User: What surface does this nanobody cover on its target, translation initiation factor IF-3 from Mesomycoplasma?

Target sequence: MNPKSLFQKKPSQEHQINENISFPNIFLVGSDNEKIGKMPTKEAIQMAKSNGLDLVLISIKEVKTKDNQVQKVPIAKILDYGKFRYDIKKRKRKKKKSNLLPTIAKFVSALI

Starting nanobody: EVQLVESGGGLVQAGGSLRLSCVASGISVKNHGLAWYRQPPGNERDWVATIFKDLSAEADSVKGRFTVSRDNAKNTLYLQMNSLEPEDTATYYCWDALREIWGQGTLVTVSS

Predicted structure:
């Protein structure tokens, strides 16, 4: 038997996911950060699970309502949480040089 | 300028089927989180189904009987309702989560 579960190099849970999200409603955004809208957390979980994905709480924003009251808006995404954590770690390790500058210049030239 | 217009409601016998339509203008159904809700007489609105891009889900109470879908060319959201029960009697509303806009509703009455 492969003891894969014993070697979780990144075992920390940085985000609330699925049933662990403590808000009854969330504001859902898409993978490209497009705004989808507010919906009950239960609906969003069913959407995620129906597609083999996770509902992940990304952040909590504070916004003012029309009555000038402060409201917390939980922002969530539907995504593969394992890949999401991996991508976050990858970005944190990449700091210095960017291979994008010469690539971006080539890409822009090709578009013209 | 956004408008949602439901149609297809009516009187149907238990065990029957109906297909509801929600024609949108001012938005593209392709890129919006759209949902069906229903309000039984004397009760609050209940979630029925949601669709967003290639993700969709139906509430547990209607799963297997109702199916949400859309036609991007006609800019229309659909709710196919099969095996209708008297408990499905309600006004059905189309909802755009981002603009928080409701349609006018279409009444579905299921007789025993």
């Amino acid at each position: 038997m492969n003891p894969k579960s014993l070697f979780q190099k990144k075992p920390s849970q940085e985000h609330q996911i699925n049933e662990n999200i403590s808000f009854p409603n969330i504001f859902l955004v898409g993978s490209d950060n497009e705004k989808i809208g507010k919906m009950p957390t239960k609906e969003a979980i069913q959407m995620a699970k129906s597609n083999g994905l996770d509902l992940v709480l990304i952040s909590i924003k504070e916004v003012k309502t029309k009555d000038n009251q402060v409201q917390k808006v939980p922002i969530a995404k539907i995504l593969d949480y394992g890949k999401f954590r991996y991508d976050i770690k990858k970005r944190k390790r990449k700091k210095k040089k960017s291979n994008l500058l010469p690539t971006i210049a080539k890409f822009v030239s090709a578009l013209i | 300028e956004v408008q949602l217009v439901e149609s297809g409601g009516g009187l149907v016998q238990a065990g029957g089927s109906l297909r509801l339509s929600c024609v949108a203008s001012g938005i593209s159904v392709k890129n919006h989180g759209l949902a069906w809700y229903r309000q039984p007489p004397g009760n609050e609105r209940d979630w029925v189904a949601t669709i967003f891009k290639d993700l969709s889900a139906e509430a547990d109470s209607v799963k297997g009987r109702f199916t949400v879908s859309r036609d991007n060319a006609k800019n229309t959201l659909y709710l196919q309702m099969n095996s209708l029960e008297p408990e499905d009697t309600a006004t059905y509303y189309c909802w755009d989560a981002l603009r928080e806009i409701w349609g006018q509703g279409t009444l579905v009455t299921v007789s025993s």

Expert: It covers a loop and strand running from target E34 to P40, and the neighbouring helix bearing E43, Q46, M47, S50 and N51. The binder's CDR3 lies against the loop and strand, CDR2 reaches from there to the helix, and framework residues hydrogen-bond to E43 and Q46. Numbering is sequential along each chain. All structures and binding effects here come from prediction, not laboratory measurement.

User: Does L55→S reduce binding to the target?

Expert: Yes, predicted binding falls sharply. Binder L55, in CDR2, rests against target M47, N51 and I78. With serine the complex cannot be placed reliably, probably because this small polar residue leaves a largely oily patch uncovered.

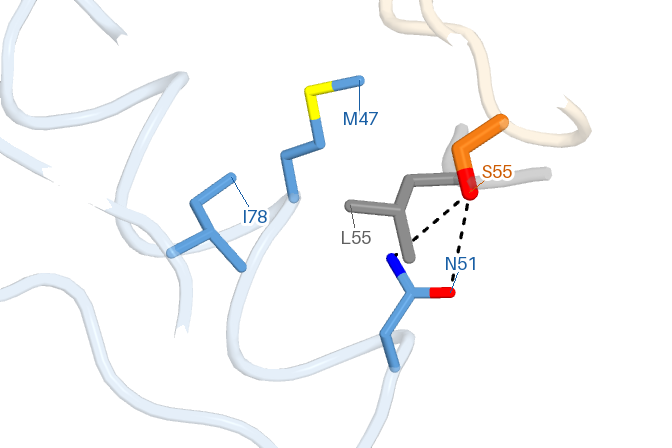
L55→S beside target M47, N51 and I78, with the old side chain gray, the new one orange and target residues blue. Here and below, any dashes link polar atoms that lie close in one sampled model; the text goes by what most predictions agree on, which may be fewer bonds.

User: Say whether L55→E raises binding.

Expert: It doesn't; it greatly lowers predicted binding. No dependable arrangement emerges here either. Glutamate has more reach than serine, but burying its charge against target M47 and I78 is likely costly.

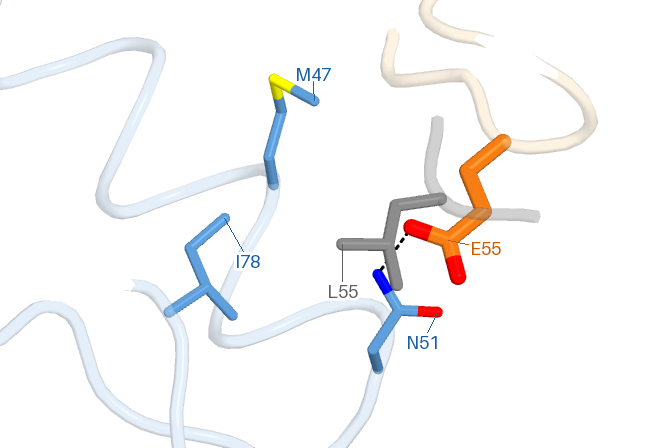
L55→E with target M47, N51 and I78.

User: Tell me if K30→R compromises binding.

Expert: No, modelled binding is intact. Neither side chain at this CDR1 position keeps a steady contact with the target. Binder A57 slips off target Q46 with no evident cost. The starting sequence remains the working design.

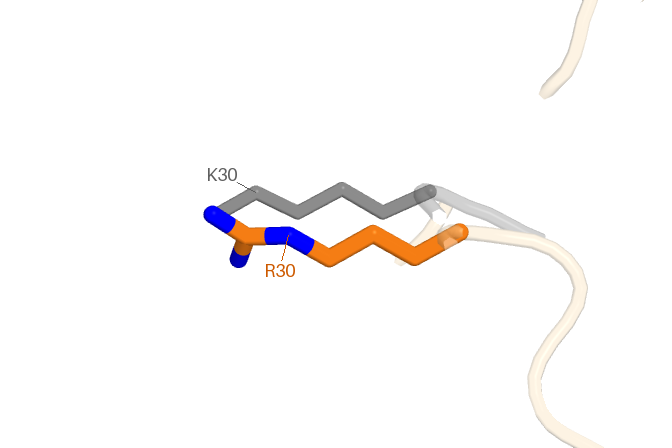
K30→R, with no target residue close enough to draw.

User: Is L98→S likely to be harmful to binding?

Expert: Yes, it is predicted to be harmful. Binder L98, in CDR3, leans on target K35, whose hydrocarbon stem can partner a leucine. Serine presumably offers too little nonpolar surface, and the mutant's position on the target becomes uncertain.

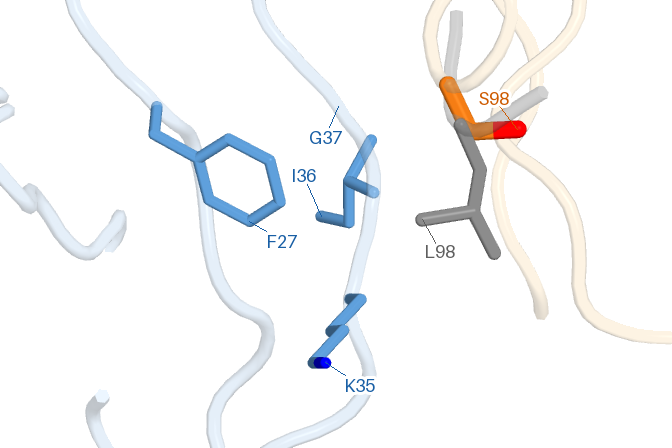
L98→S near target F27, K35, I36 and G37.

User: State how E58→W alters the interaction between binder and target.

Expert: The predicted interaction is diminished. Binder E58, in CDR2, only grazes target Q46, yet tryptophan leaves no trustworthy binding geometry. The bulky ring may be hard to accommodate, though so faint a contact explains little.

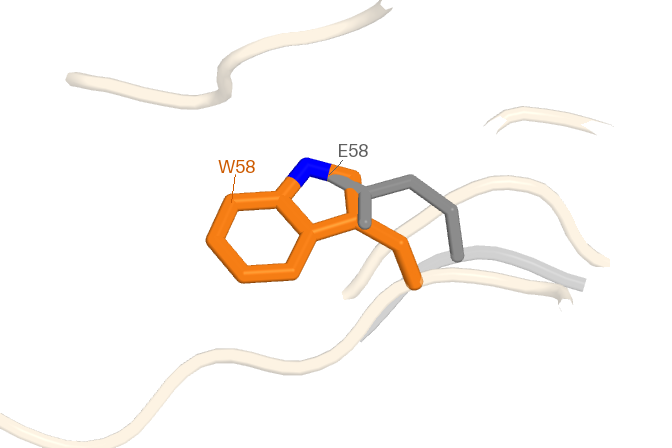
E58→W, with no target residue within drawing range.

User: Would G33→A be a gain or a loss for binding?

Expert: A predicted gain. Glycine at this CDR1 position brushes target I36, and alanine brushes M39 too. Elsewhere, binder L55 picks up target L53 and binder L98 picks up I36 and G37, while binder A57 loses Q46. The added methyl may fill a small gap or steady the backbone. This mutant becomes the working design.

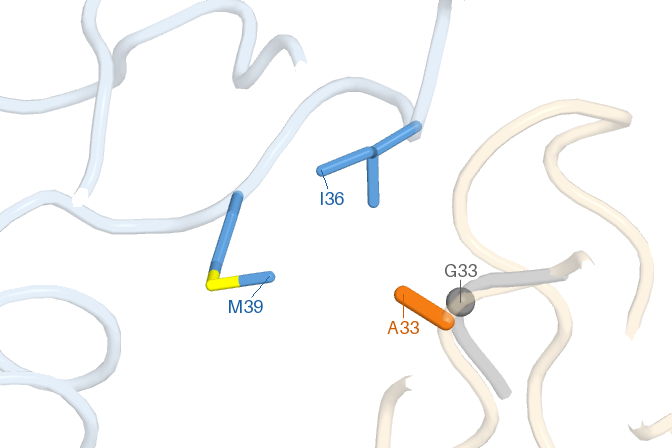
G33→A next to target I36 and M39.

User: Does A97→L reduce binding?

Expert: No, it increases predicted binding. Binder A97, in CDR3, sits against target G37 and forms a backbone hydrogen bond with K38. Leucine trades these for packing on M39, a good nonpolar match. That seems to outweigh losing binder L55's contact with target L53 and binder L98's with G37. The working design is now G33→A + A97→L.

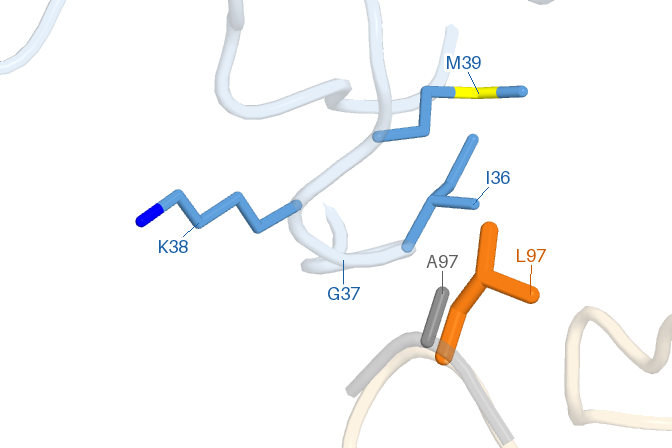
A97→L along target I36, G37, K38 and M39.

User: Say whether L97→N raises binding.

Expert: It doesn't; computed binding is about flat. Asparagine gives up target M39 but lies against G37 and hydrogen-bonds to the K38 backbone through both its own backbone and its side chain. Binder A33 also gains a backbone bond to target I36, and binder L98 regains G37. Pairing with the strand apparently makes up for the lost packing. The working design keeps leucine.

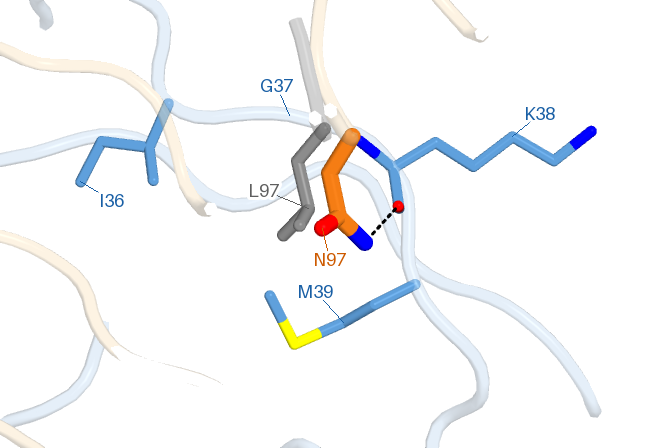
L97→N along target I36, G37, K38 and M39.

User: Tell me if F52→K compromises binding.

Expert: Yes, predicted binding is badly compromised. Binder F52, in CDR2, packs against target I36. Lysine still reaches I36 but brings a charge to a hydrophobic spot, a likely penalty. The backbone hydrogen bond that binder E58 makes to target Q46 in the working design also disappears.

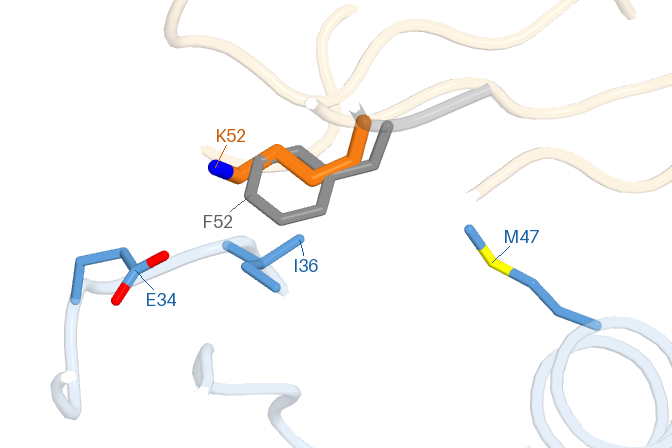
F52→K among target E34, I36 and M47.

User: Is A57→V likely to be harmful to binding?

Expert: Yes, the prediction is weaker binding. Binder A57, in CDR2, lies against target M47. Valine touches Q46 as well, but binder E58 loses its backbone bond to that residue. The branched side chain may push this stretch away from the helix.

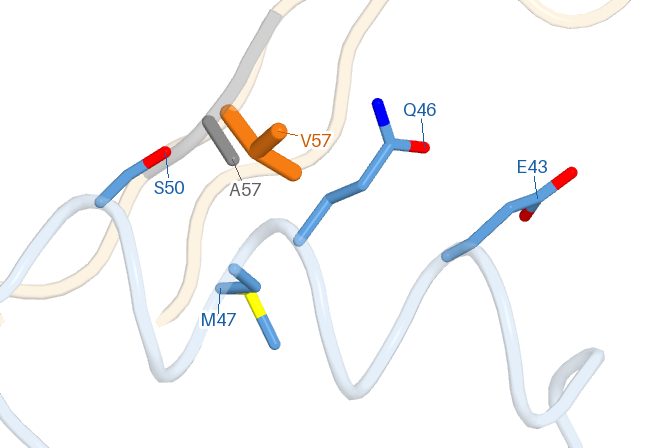
A57→V facing target E43, Q46, M47 and S50.

User: State how L97→R alters the interaction.

Expert: The modelled interaction is diminished. Arginine keeps leucine's contact with target M39 and adds a salt bridge to E43, while binder F52 gains contact with target E34. The bridge may not repay the cost of partly burying a long, charged side chain.

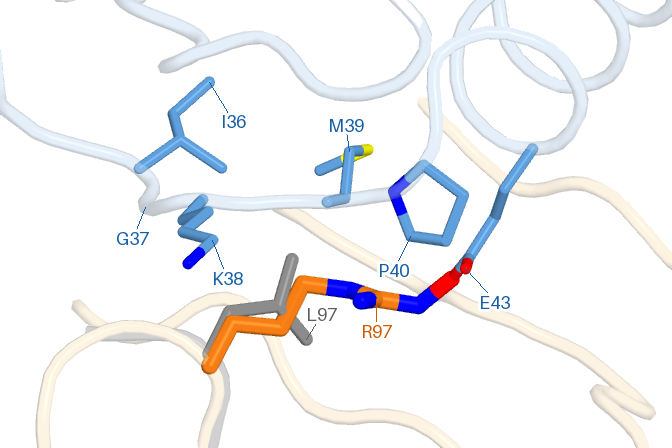
L97→R near target K38, M39, P40 and E43.

User: Would S56→Y be a gain or a loss?

Expert: A predicted loss. This CDR2 position hydrogen-bonds to target N51 through its backbone, with either serine or tyrosine. The ring adds no contact, and the contacts do not account for the decline.

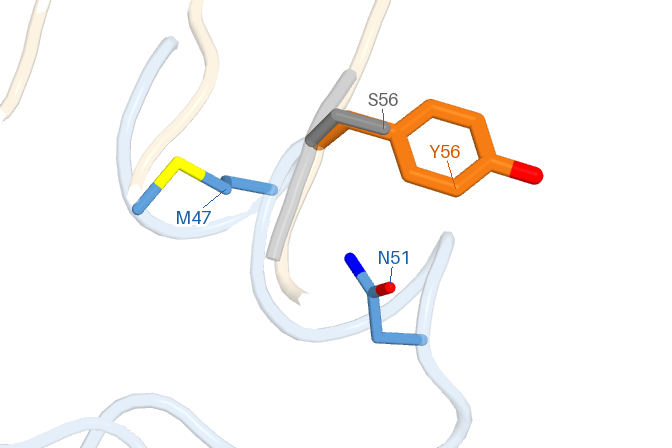
S56→Y beside target M47 and N51.

User: Does A57→T reduce binding?

Expert: Yes, it reduces predicted binding. Threonine keeps alanine's contact with target M47 and adds a hydrogen bond to S50. It is branched like valine, however, so crowding against the helix plausibly costs more than the new bond supplies.

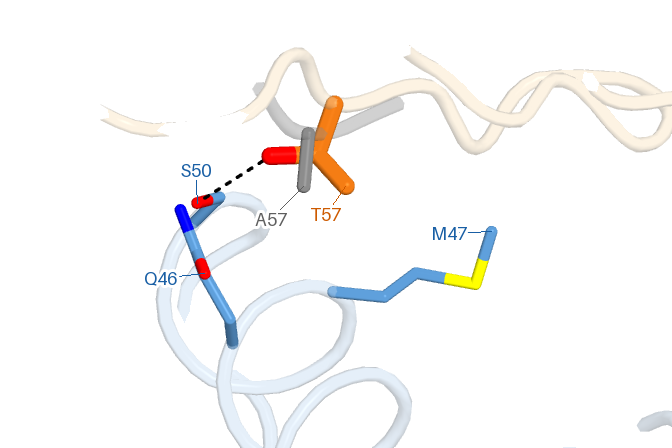
A57→T facing target Q46, M47 and S50.

User: Say whether L55→T raises binding.

Expert: It doesn't; computed binding drops steeply. Threonine still meets target M47 and N51 but no longer reaches I78, and binder E58 loses its backbone bond to target Q46. Together with serine and glutamate, this suggests the site needs both leucine's reach and its nonpolar character.

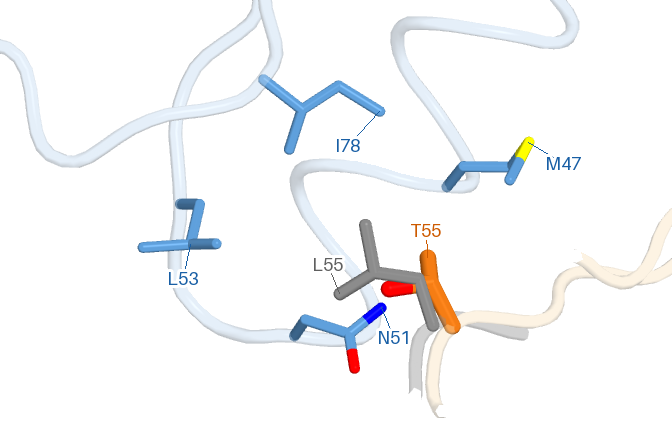
L55→T with target M47, N51, L53 and I78.

User: Tell me if L97→E compromises binding.

Expert: Yes, severely, according to the prediction. Leucine's packing on target M39 gives way to a complex with no reliable placement. Glutamate would put negative charge near target E43, and repulsion could explain why it fares worse than arginine, while neutral asparagine is tolerated.

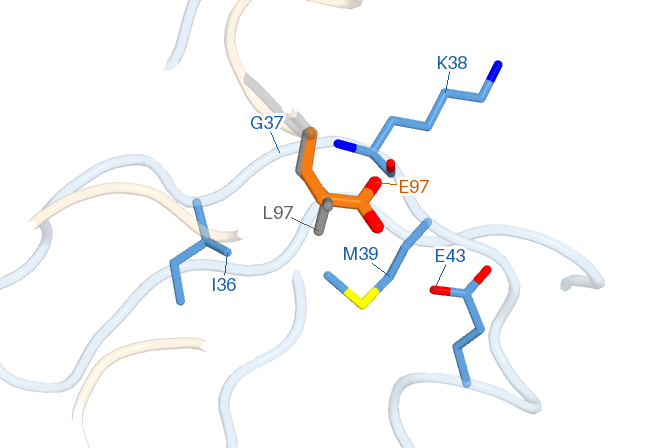
L97→E near target G37, K38, M39 and E43.

User: Is A57→L likely to be harmful to binding?

Expert: Yes, it is expected to be very harmful. Alanine fits against target M47, whereas with leucine the binder finds no convincing way to dock. Leucine is larger than valine or threonine and fares worse, which points to limited room.

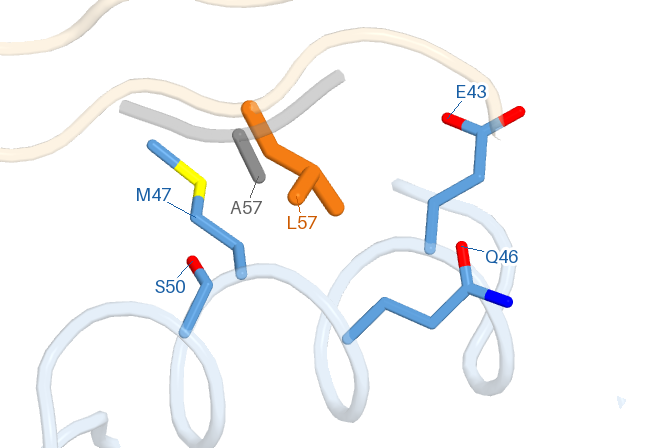
A57→L facing target E43, Q46, M47 and S50.

User: State how E58→Y alters the interaction.

Expert: The predicted interaction is diminished. Binder E58's backbone bond to target Q46 fades to a glancing touch, and binder D60 loses its hydrogen bond to Q46 too. Binder F52 gains contact with target E34, but that evidently falls short. As with tryptophan, an aromatic ring seems to unsettle this edge of the interface.

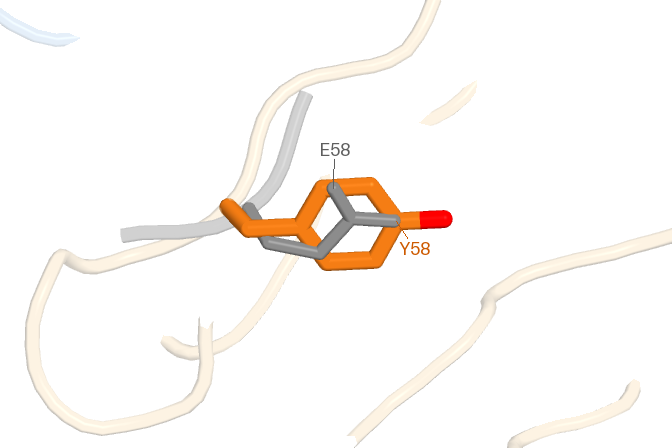
E58→Y, with no target residue near enough to show.

User: Would D54→E be a gain or a loss?

Expert: Neither one; modelled binding is about the same. Both acidic residues at this CDR2 position merely skim target N51, so the extra length has little to change. The working design keeps aspartate.

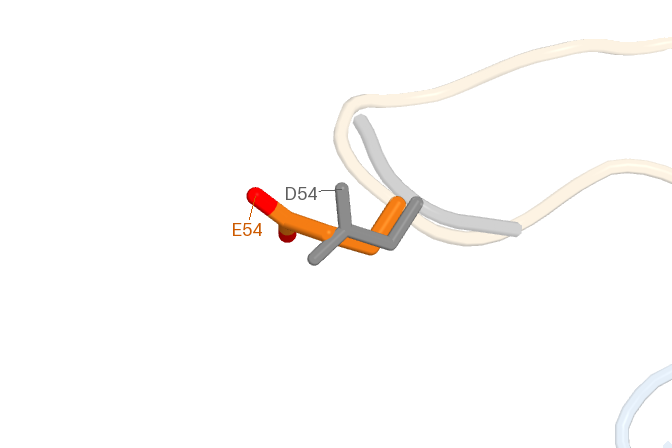
D54→E, with no target residue close enough to appear.

User: Does F52→I reduce binding?

Expert: No, it increases predicted binding. Isoleucine keeps phenylalanine's contact with target I36 and adds M47, linking strand and helix. Binder L55 regains target L53, and binder framework residue K63 gains a hydrogen bond to target S50, although binder L98 lets go of K35. A compact, branched hydrophobe probably nests here better than a flat ring or a charged lysine. The swap joins the working design.

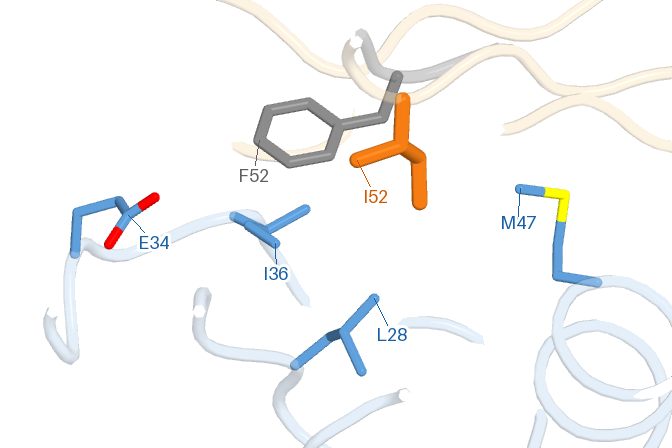
F52→I among target L28, E34, I36 and M47.

User: Which design comes out best overall?

Expert: The one carrying G33→A + F52→I + A97→L. It is predicted to bind far better than the starting nanobody, with a confidently modelled interface.

Final sequence: EVQLVESGGGLVQAGGSLRLSCVASGISVKNHALAWYRQPPGNERDWVATIIKDLSAEADSVKGRFTVSRDNAKNTLYLQMNSLEPEDTATYYCWDLLREIWGQGTLVTVSS

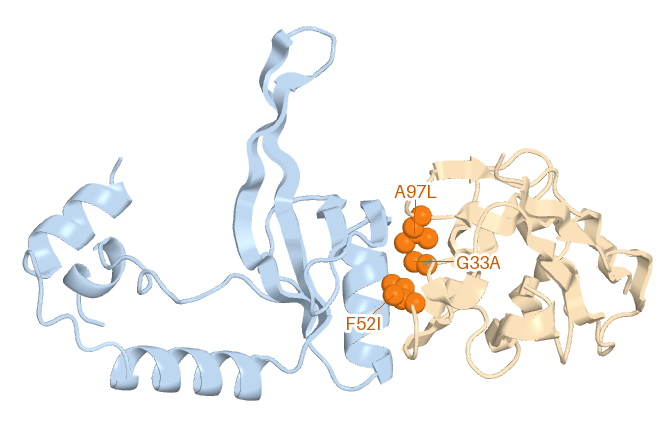
The whole final complex, with the target pale blue, the binder pale orange and the side chains that differ from the start as orange spheres.

User: What does this target want from a binder?

Expert: The predictions favor well-fitted nonpolar side chains over target I36, M39 and M47. On the binder, that means isoleucine at 52 spanning I36 and M47, alanine at 57 against M47, and alanine rather than glycine at 33. Leucine is favored at 55, where it finally rests on target N51 and L53, and at 98, against target I36. Position 97 takes either leucine on M39 or asparagine bonding to the strand's backbone.

Polar contacts surround this core. Binder Y37 hydrogen-bonds to target E43, binder D60 and the E58 backbone to Q46, binder K63 to S50, and the binder S56 backbone to N51. Binder K53 forms a salt bridge with target E34, and binder W47 packs on E43 and Q46. Apart from positions 56 and 58, these are untested by swaps. Conservative changes at binder 30 and 54 make little difference.

The predictions disfavor small polar or acidic residues at binder 55, serine at 98, lysine at 52, either charge at 97, side chains larger than alanine at 57, and aromatic rings at 56 or 58. An added hydrogen bond or salt bridge is not expected to help if the side chain supplying it fits poorly.